Biochemist: One glutamate stands out at this site, set on a helix with an aspartate a turn before it and an arginine a turn after. It belongs to our target, a DNA-binding protein of the MmcQ/YjbR family from Actinomycetes.

The target sequence is: MASEDDVRRAALELPATTEKPSYGTPGFRVKDKLFARIKDKDTLVVWCADESEKQALIAADPDRYFTTPHYDGYPSVLVRLSTLDNTTLTDLLLEAWRVRAPSKLVAEFDAT

The starting minibinder, of 85 residues, is: MEIEELLKKDPSKMSADELENLAVALQEGFASAGIDDESFMERQRRVFRGMKNMPKEFQIVVLRRIIRRMKRVIARHEREQRRRQ

Structural biologist: Every structure and binding effect we discuss is inferred by computation, not measured. Each step is compared with the parent, the best design so far.

Biochemist: What does p.Ala16Leu do in the binder's second helix?

Structural biologist: It is predicted to be deleterious. Ala16 has no steady contact with the target, yet the leucine variant cannot be placed with confidence. The contacts don't explain this, though a larger side chain might disturb the binder's own packing.

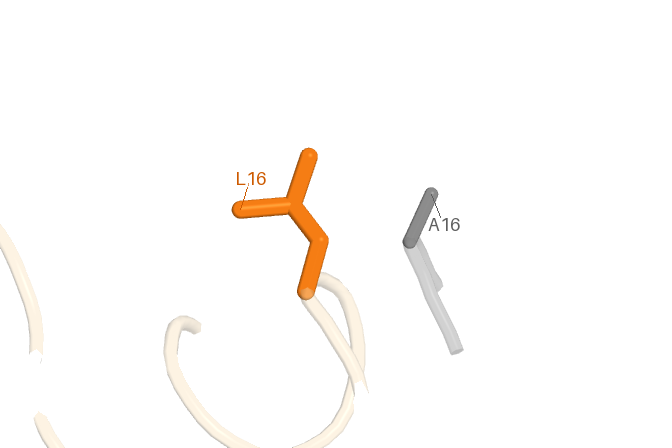
Close-up of p.Ala16Leu overlaid on the parent's pose, with the old side chain gray and the new orange; target residues, otherwise blue, are too distant to appear. Only one of the repeated predictions is pictured each time, with dashes for its possible hydrogen bonds; the text goes by what most predictions agree on, which may be fewer bonds.

Biochemist: And p.Arg68Tyr, in the fourth helix?

Structural biologist: That variant is far less likely to bind, by the model. Arg68 forms a salt bridge with target Glu95 and rests against target Arg98, despite their like charges. With tyrosine, no reliable pose emerges, suggesting that the bridge outweighs the repulsion.

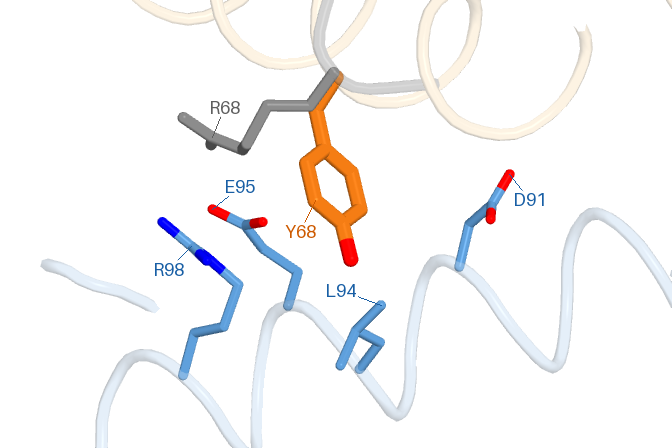
The p.Arg68Tyr mutation beside target Asp91, Leu94, Glu95 and Arg98.

Biochemist: How does p.Arg65Asn fare, a turn earlier?

Structural biologist: It is computed to be strongly unfavorable. Arg65 pairs with target Glu53 and lies against target Leu57 and Glu95. Asparagine leaves the binder's placement uncertain, probably because a short, neutral side chain supplies neither the charge nor the reach.

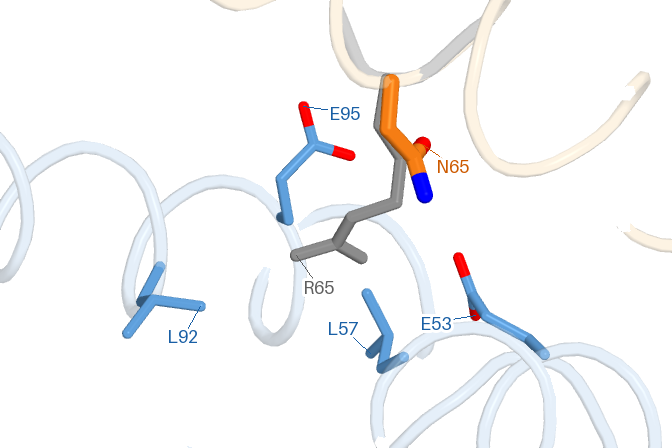
The p.Arg65Asn variant on the parent's pose, with target Glu53, Leu57, Leu92 and Glu95.

Biochemist: What about p.Arg72Lys, on the same helix?

Structural biologist: The prediction is strongly deleterious. Arg72 bridges target Asp91 and Glu95 and leans on target Leu94, whereas the lysine variant finds no convincing pose. Charge alone seems insufficient: arginine's broad guanidinium group can span neighboring carboxylates more readily than lysine's single amine.

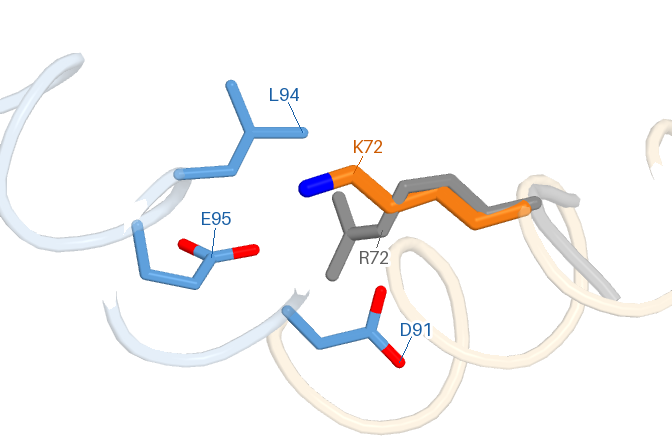
The p.Arg72Lys variant on the parent's pose, with target Asp91, Leu94 and Glu95.

Biochemist: In the third helix, what comes of p.Val47His?

Structural biologist: Binding becomes less likely, by the model. Val47 sits against Asp61 in a target loop, and with histidine the complex is poorly defined. A larger, polar ring may fit badly in the space valine occupies.

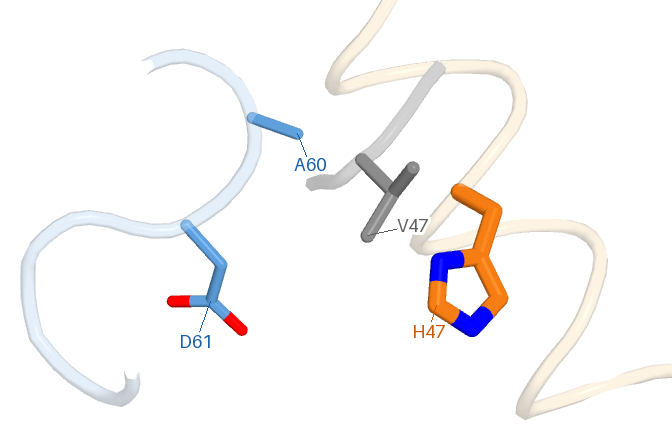
The p.Val47His mutation near target Ala60 and Asp61.

Biochemist: And p.Ala33Lys, in the second helix?

Structural biologist: It is predicted to be beneficial, and this variant becomes the parent. Neither alanine nor lysine touches the target steadily, so contacts offer no explanation. Extra positive charge might suit the acidic target at a distance, but that is conjecture.

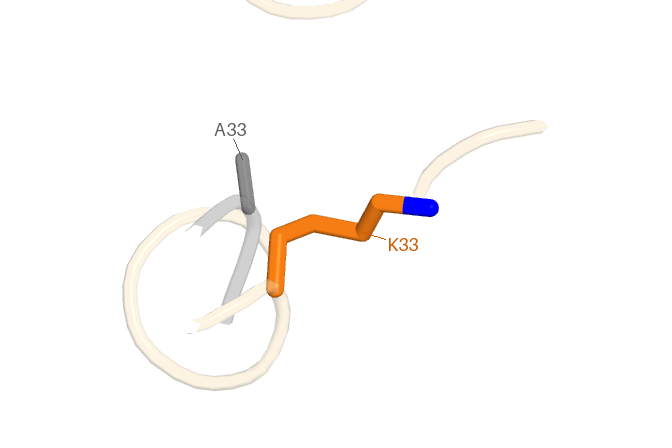
The p.Ala33Lys mutation, with no target residue near enough to draw.

Biochemist: With binder Lys33 carried forward, what does p.Gly50Met do?

Structural biologist: It is computed to be highly unfavorable. Gly50, in the third helix, just grazes target Ala59 and Ala60, and the methionine variant has no dependable placement. Having no side chain here probably lets the two proteins approach closely.

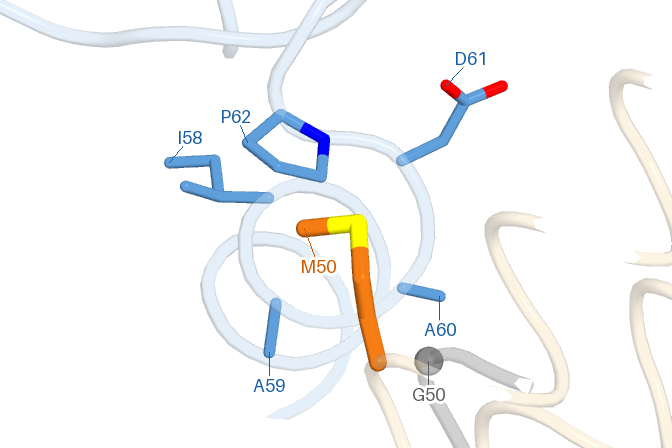
The p.Gly50Met variant on the parent's pose, with target residues Ile58 through Pro62.

Biochemist: How about p.Arg76Lys, farther along the fourth helix?

Structural biologist: By the model, that design is less likely to bind. Arg76 only brushes target Thr87 and Asp91, yet lysine makes the pose uncertain. Arginine's reach may help, although such marginal contacts explain little.

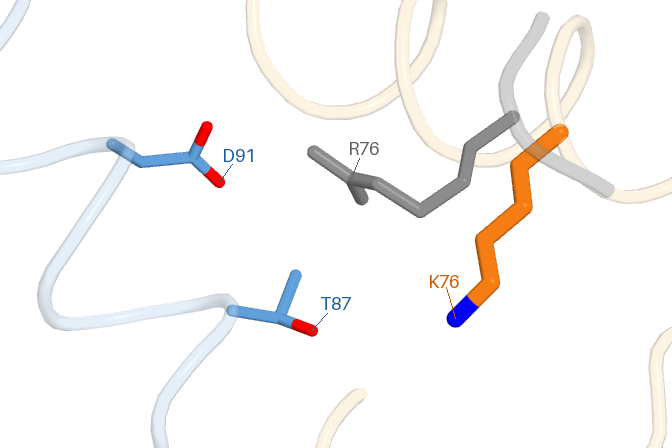
The p.Arg76Lys mutation near target Thr87 and Asp91.

Biochemist: What happens with p.Val47Arg?

Structural biologist: It is predicted to be strongly deleterious. Valine's packing against target Asp61 gives way to an unresolved complex, even though arginine could in principle pair with aspartate. Taken with histidine, this suggests that compact size matters more here than complementary charge.

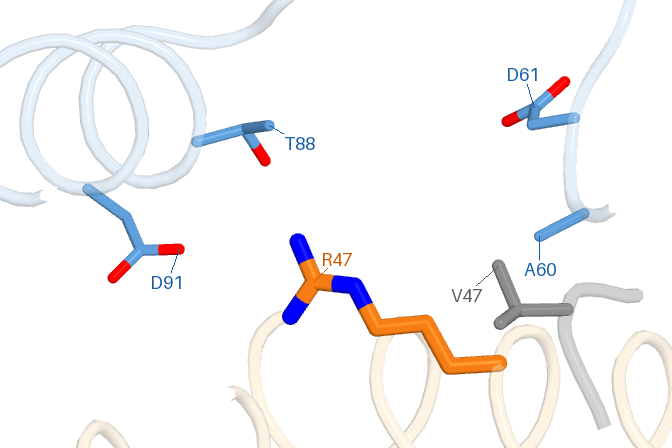
The p.Val47Arg mutation with target Ala60, Asp61, Thr88 and Asp91.

Biochemist: And p.Arg72Lys, now on the parent carrying Lys33?

Structural biologist: Again it is computed to be highly unfavorable. In this parent, Arg72 still links target Asp91 and Glu95 while touching Leu94, and lysine again yields no trustworthy pose. The apparent need for arginine's geometry holds in both backgrounds.

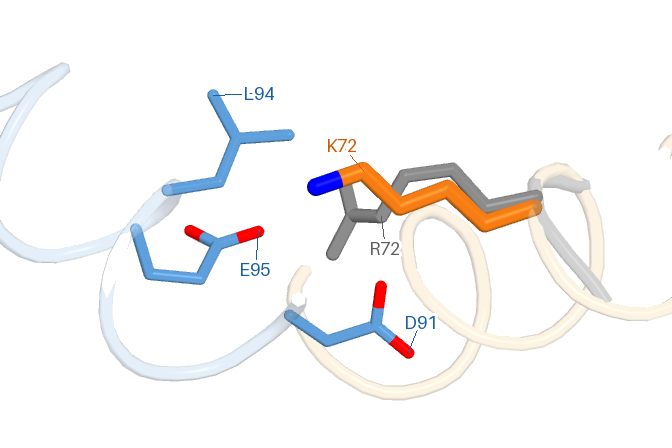
The p.Arg72Lys variant overlaid on its parent's pose, beside target Asp91, Leu94 and Glu95.

Biochemist: What does p.Met54Phe do, in the loop before the fourth helix?

Structural biologist: It is predicted to be neutral, so the parent keeps methionine. Both side chains lie against target Ala59 and Ala60. Those small nonpolar residues seem to accept either a flexible chain or an aromatic ring.

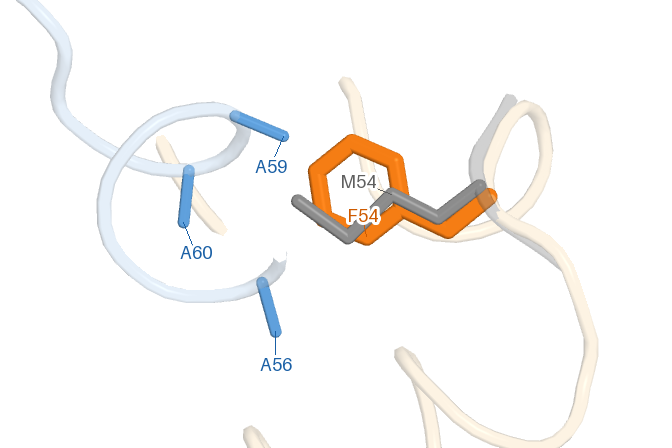
The p.Met54Phe mutation with target Ala56, Ala59 and Ala60.

Biochemist: How does p.Val61Ala turn out, in the fourth helix?

Structural biologist: The binder is much less likely to bind, by the model. Val61 nestles against target Glu53 and Ala56, and the alanine variant cannot be positioned reliably. Trimming valine's branches probably leaves a gap against the target helix.

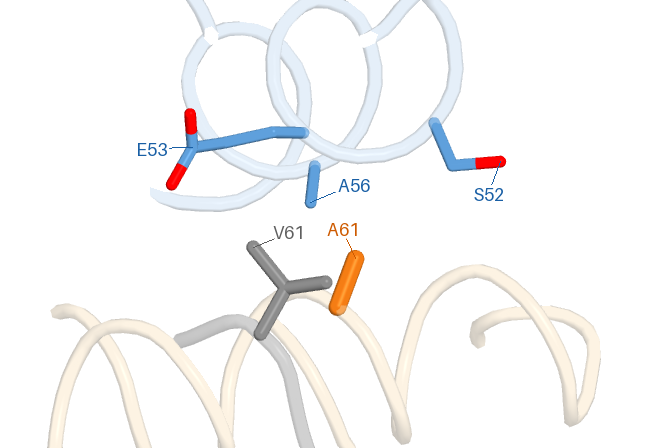
The p.Val61Ala mutation facing target Ser52, Glu53 and Ala56.

Biochemist: What about p.Arg68Met?

Structural biologist: This step is computed to be strongly unfavorable. Arg68 pairs with target Glu95 near target Arg98, and methionine gives no settled pose. It keeps much of the length but, like tyrosine, lacks the charge, which strengthens the inference that the salt bridge matters.

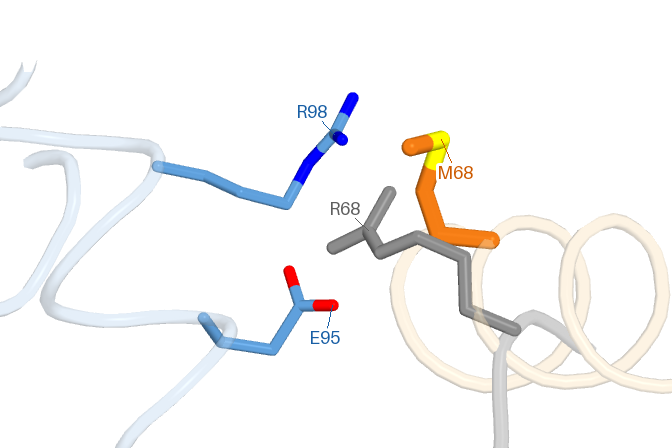
The p.Arg68Met mutation beside target Glu95 and Arg98.

Biochemist: And p.Arg46Glu, in the third helix?

Structural biologist: The predicted effect is deleterious. Arg46 makes a salt bridge with target Asp63, while the glutamate variant's placement is doubtful. Reversing the charge presumably turns attraction to this acidic loop into repulsion.

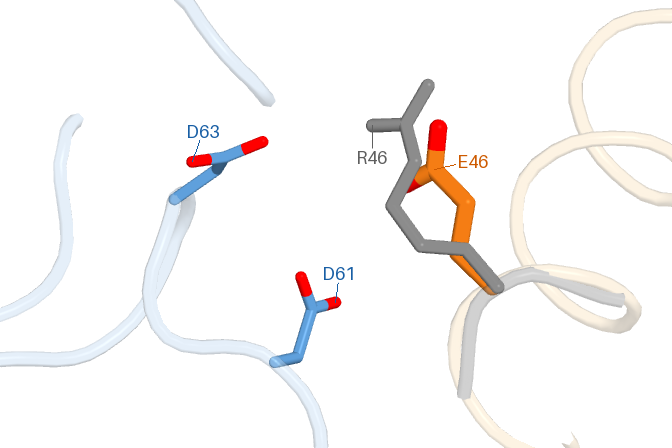
The p.Arg46Glu variant on the parent's pose, with target Asp61 and Asp63.

Biochemist: What comes of p.Arg43Tyr, a turn earlier?

Structural biologist: It is computed to be strongly favorable and joins Lys33 in the parent. Arg43 bridges to target Asp61 but also presses against the like-charged target Arg64. Tyr43 instead rests on target Thr88.

Other contacts shift too. Binder Arg46 now pairs with target Asp61 and lies against Arg64, binder Ser39 gains a hydrogen bond to target Thr87, and binder Arg69 is no longer close to target Arg64. The benefit may come from less crowding of positive charges and this rearrangement, as much as from the ring itself.

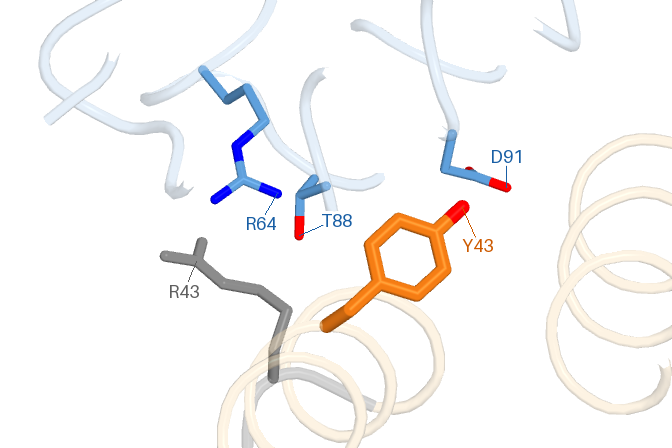
The p.Arg43Tyr mutation, with the old binder laid onto the new pose, near target Arg64, Thr88 and Asp91.

Biochemist: How does p.Val62Leu fare, in the fourth helix?

Structural biologist: That variant is more likely to bind, by the model, and becomes the parent. Val62 scarcely reaches target Ala56 and Ala60, whereas Leu62 settles against both. The extra carbon seems to close a gap over this nonpolar patch.

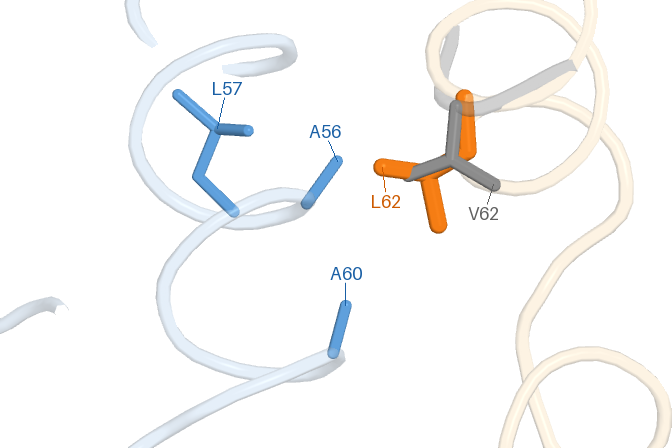
The p.Val62Leu mutation facing target Ala56, Leu57 and Ala60.

Biochemist: And p.Phe58Val, a turn before it?

Structural biologist: It is predicted to be deleterious, so phenylalanine stays. Phe58 covers target Ser52, Gln55, Ala56 and Ala59, while valine reaches only Ala56. Hydrogen bonds from binder Ser39 to target Thr88 and from binder Glu57 to target Ser52 also disappear, as does the contact of binder Met54 with target Ala60. The ring may help seat the wider interface.

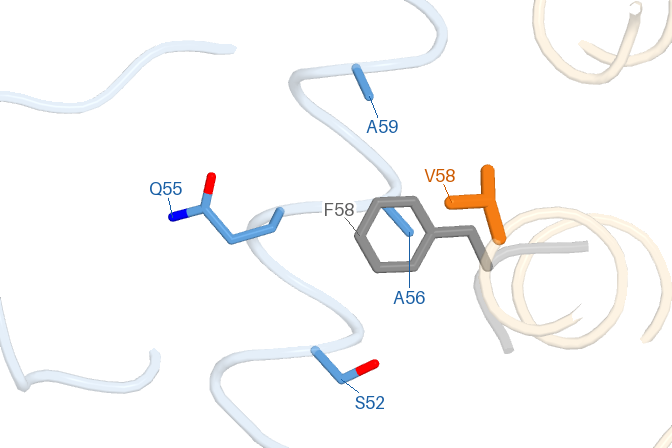
The p.Phe58Val mutation with target Ser52, Gln55, Ala56 and Ala59.

Biochemist: Which design comes out best overall?

Structural biologist: The one carrying p.Ala33Lys + p.Arg43Tyr + p.Val62Leu. By the model, it is far more likely to bind than the starting design, and its interface is predicted with confidence.

Its sequence is: MEIEELLKKDPSKMSADELENLAVALQEGFASKGIDDESFMEYQRRVFRGMKNMPKEFQIVLLRRIIRRMKRVIARHEREQRRRQ

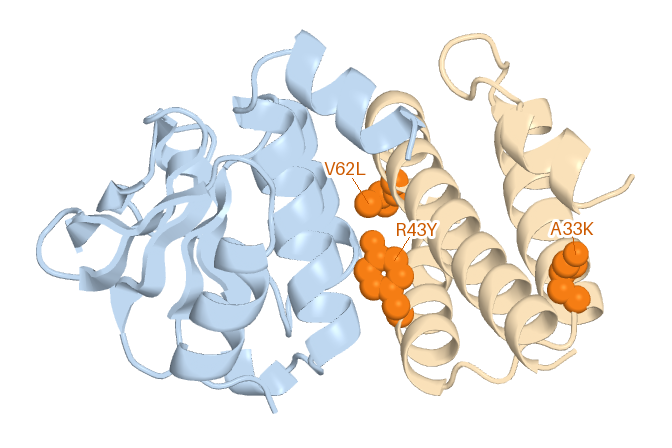
The whole final complex, with the target pale blue, the binder pale orange and the side chains that differ from the start as orange spheres.

Biochemist: So what does this target want from a binder?

Structural biologist: The predictions favor arginines at binder positions 65, 68 and 72, facing target Glu53, Asp91 and Glu95. Beside them, they favor nonpolar cover for target Ala56, Ala59 and Ala60: a broad ring at binder position 58, valine at 61, leucine at 62, and methionine or phenylalanine at 54. Binder Ser39, Glu57 and Arg69 add modelled hydrogen bonds, though no step tests them.

In the binder's third helix, the predictions favor arginine at 46 for the target's acidic loop, but tyrosine over arginine at 43, although Tyr43 is not among the final design's steady contacts. They also prefer lysine at 33, alanine at 16 and arginine at 76, for reasons the contacts leave unclear. They disfavor bulk at 47 and 50, smaller side chains at 58 and 61, an acid at 46, neutral replacements at 65 and 68, and even lysine at 72.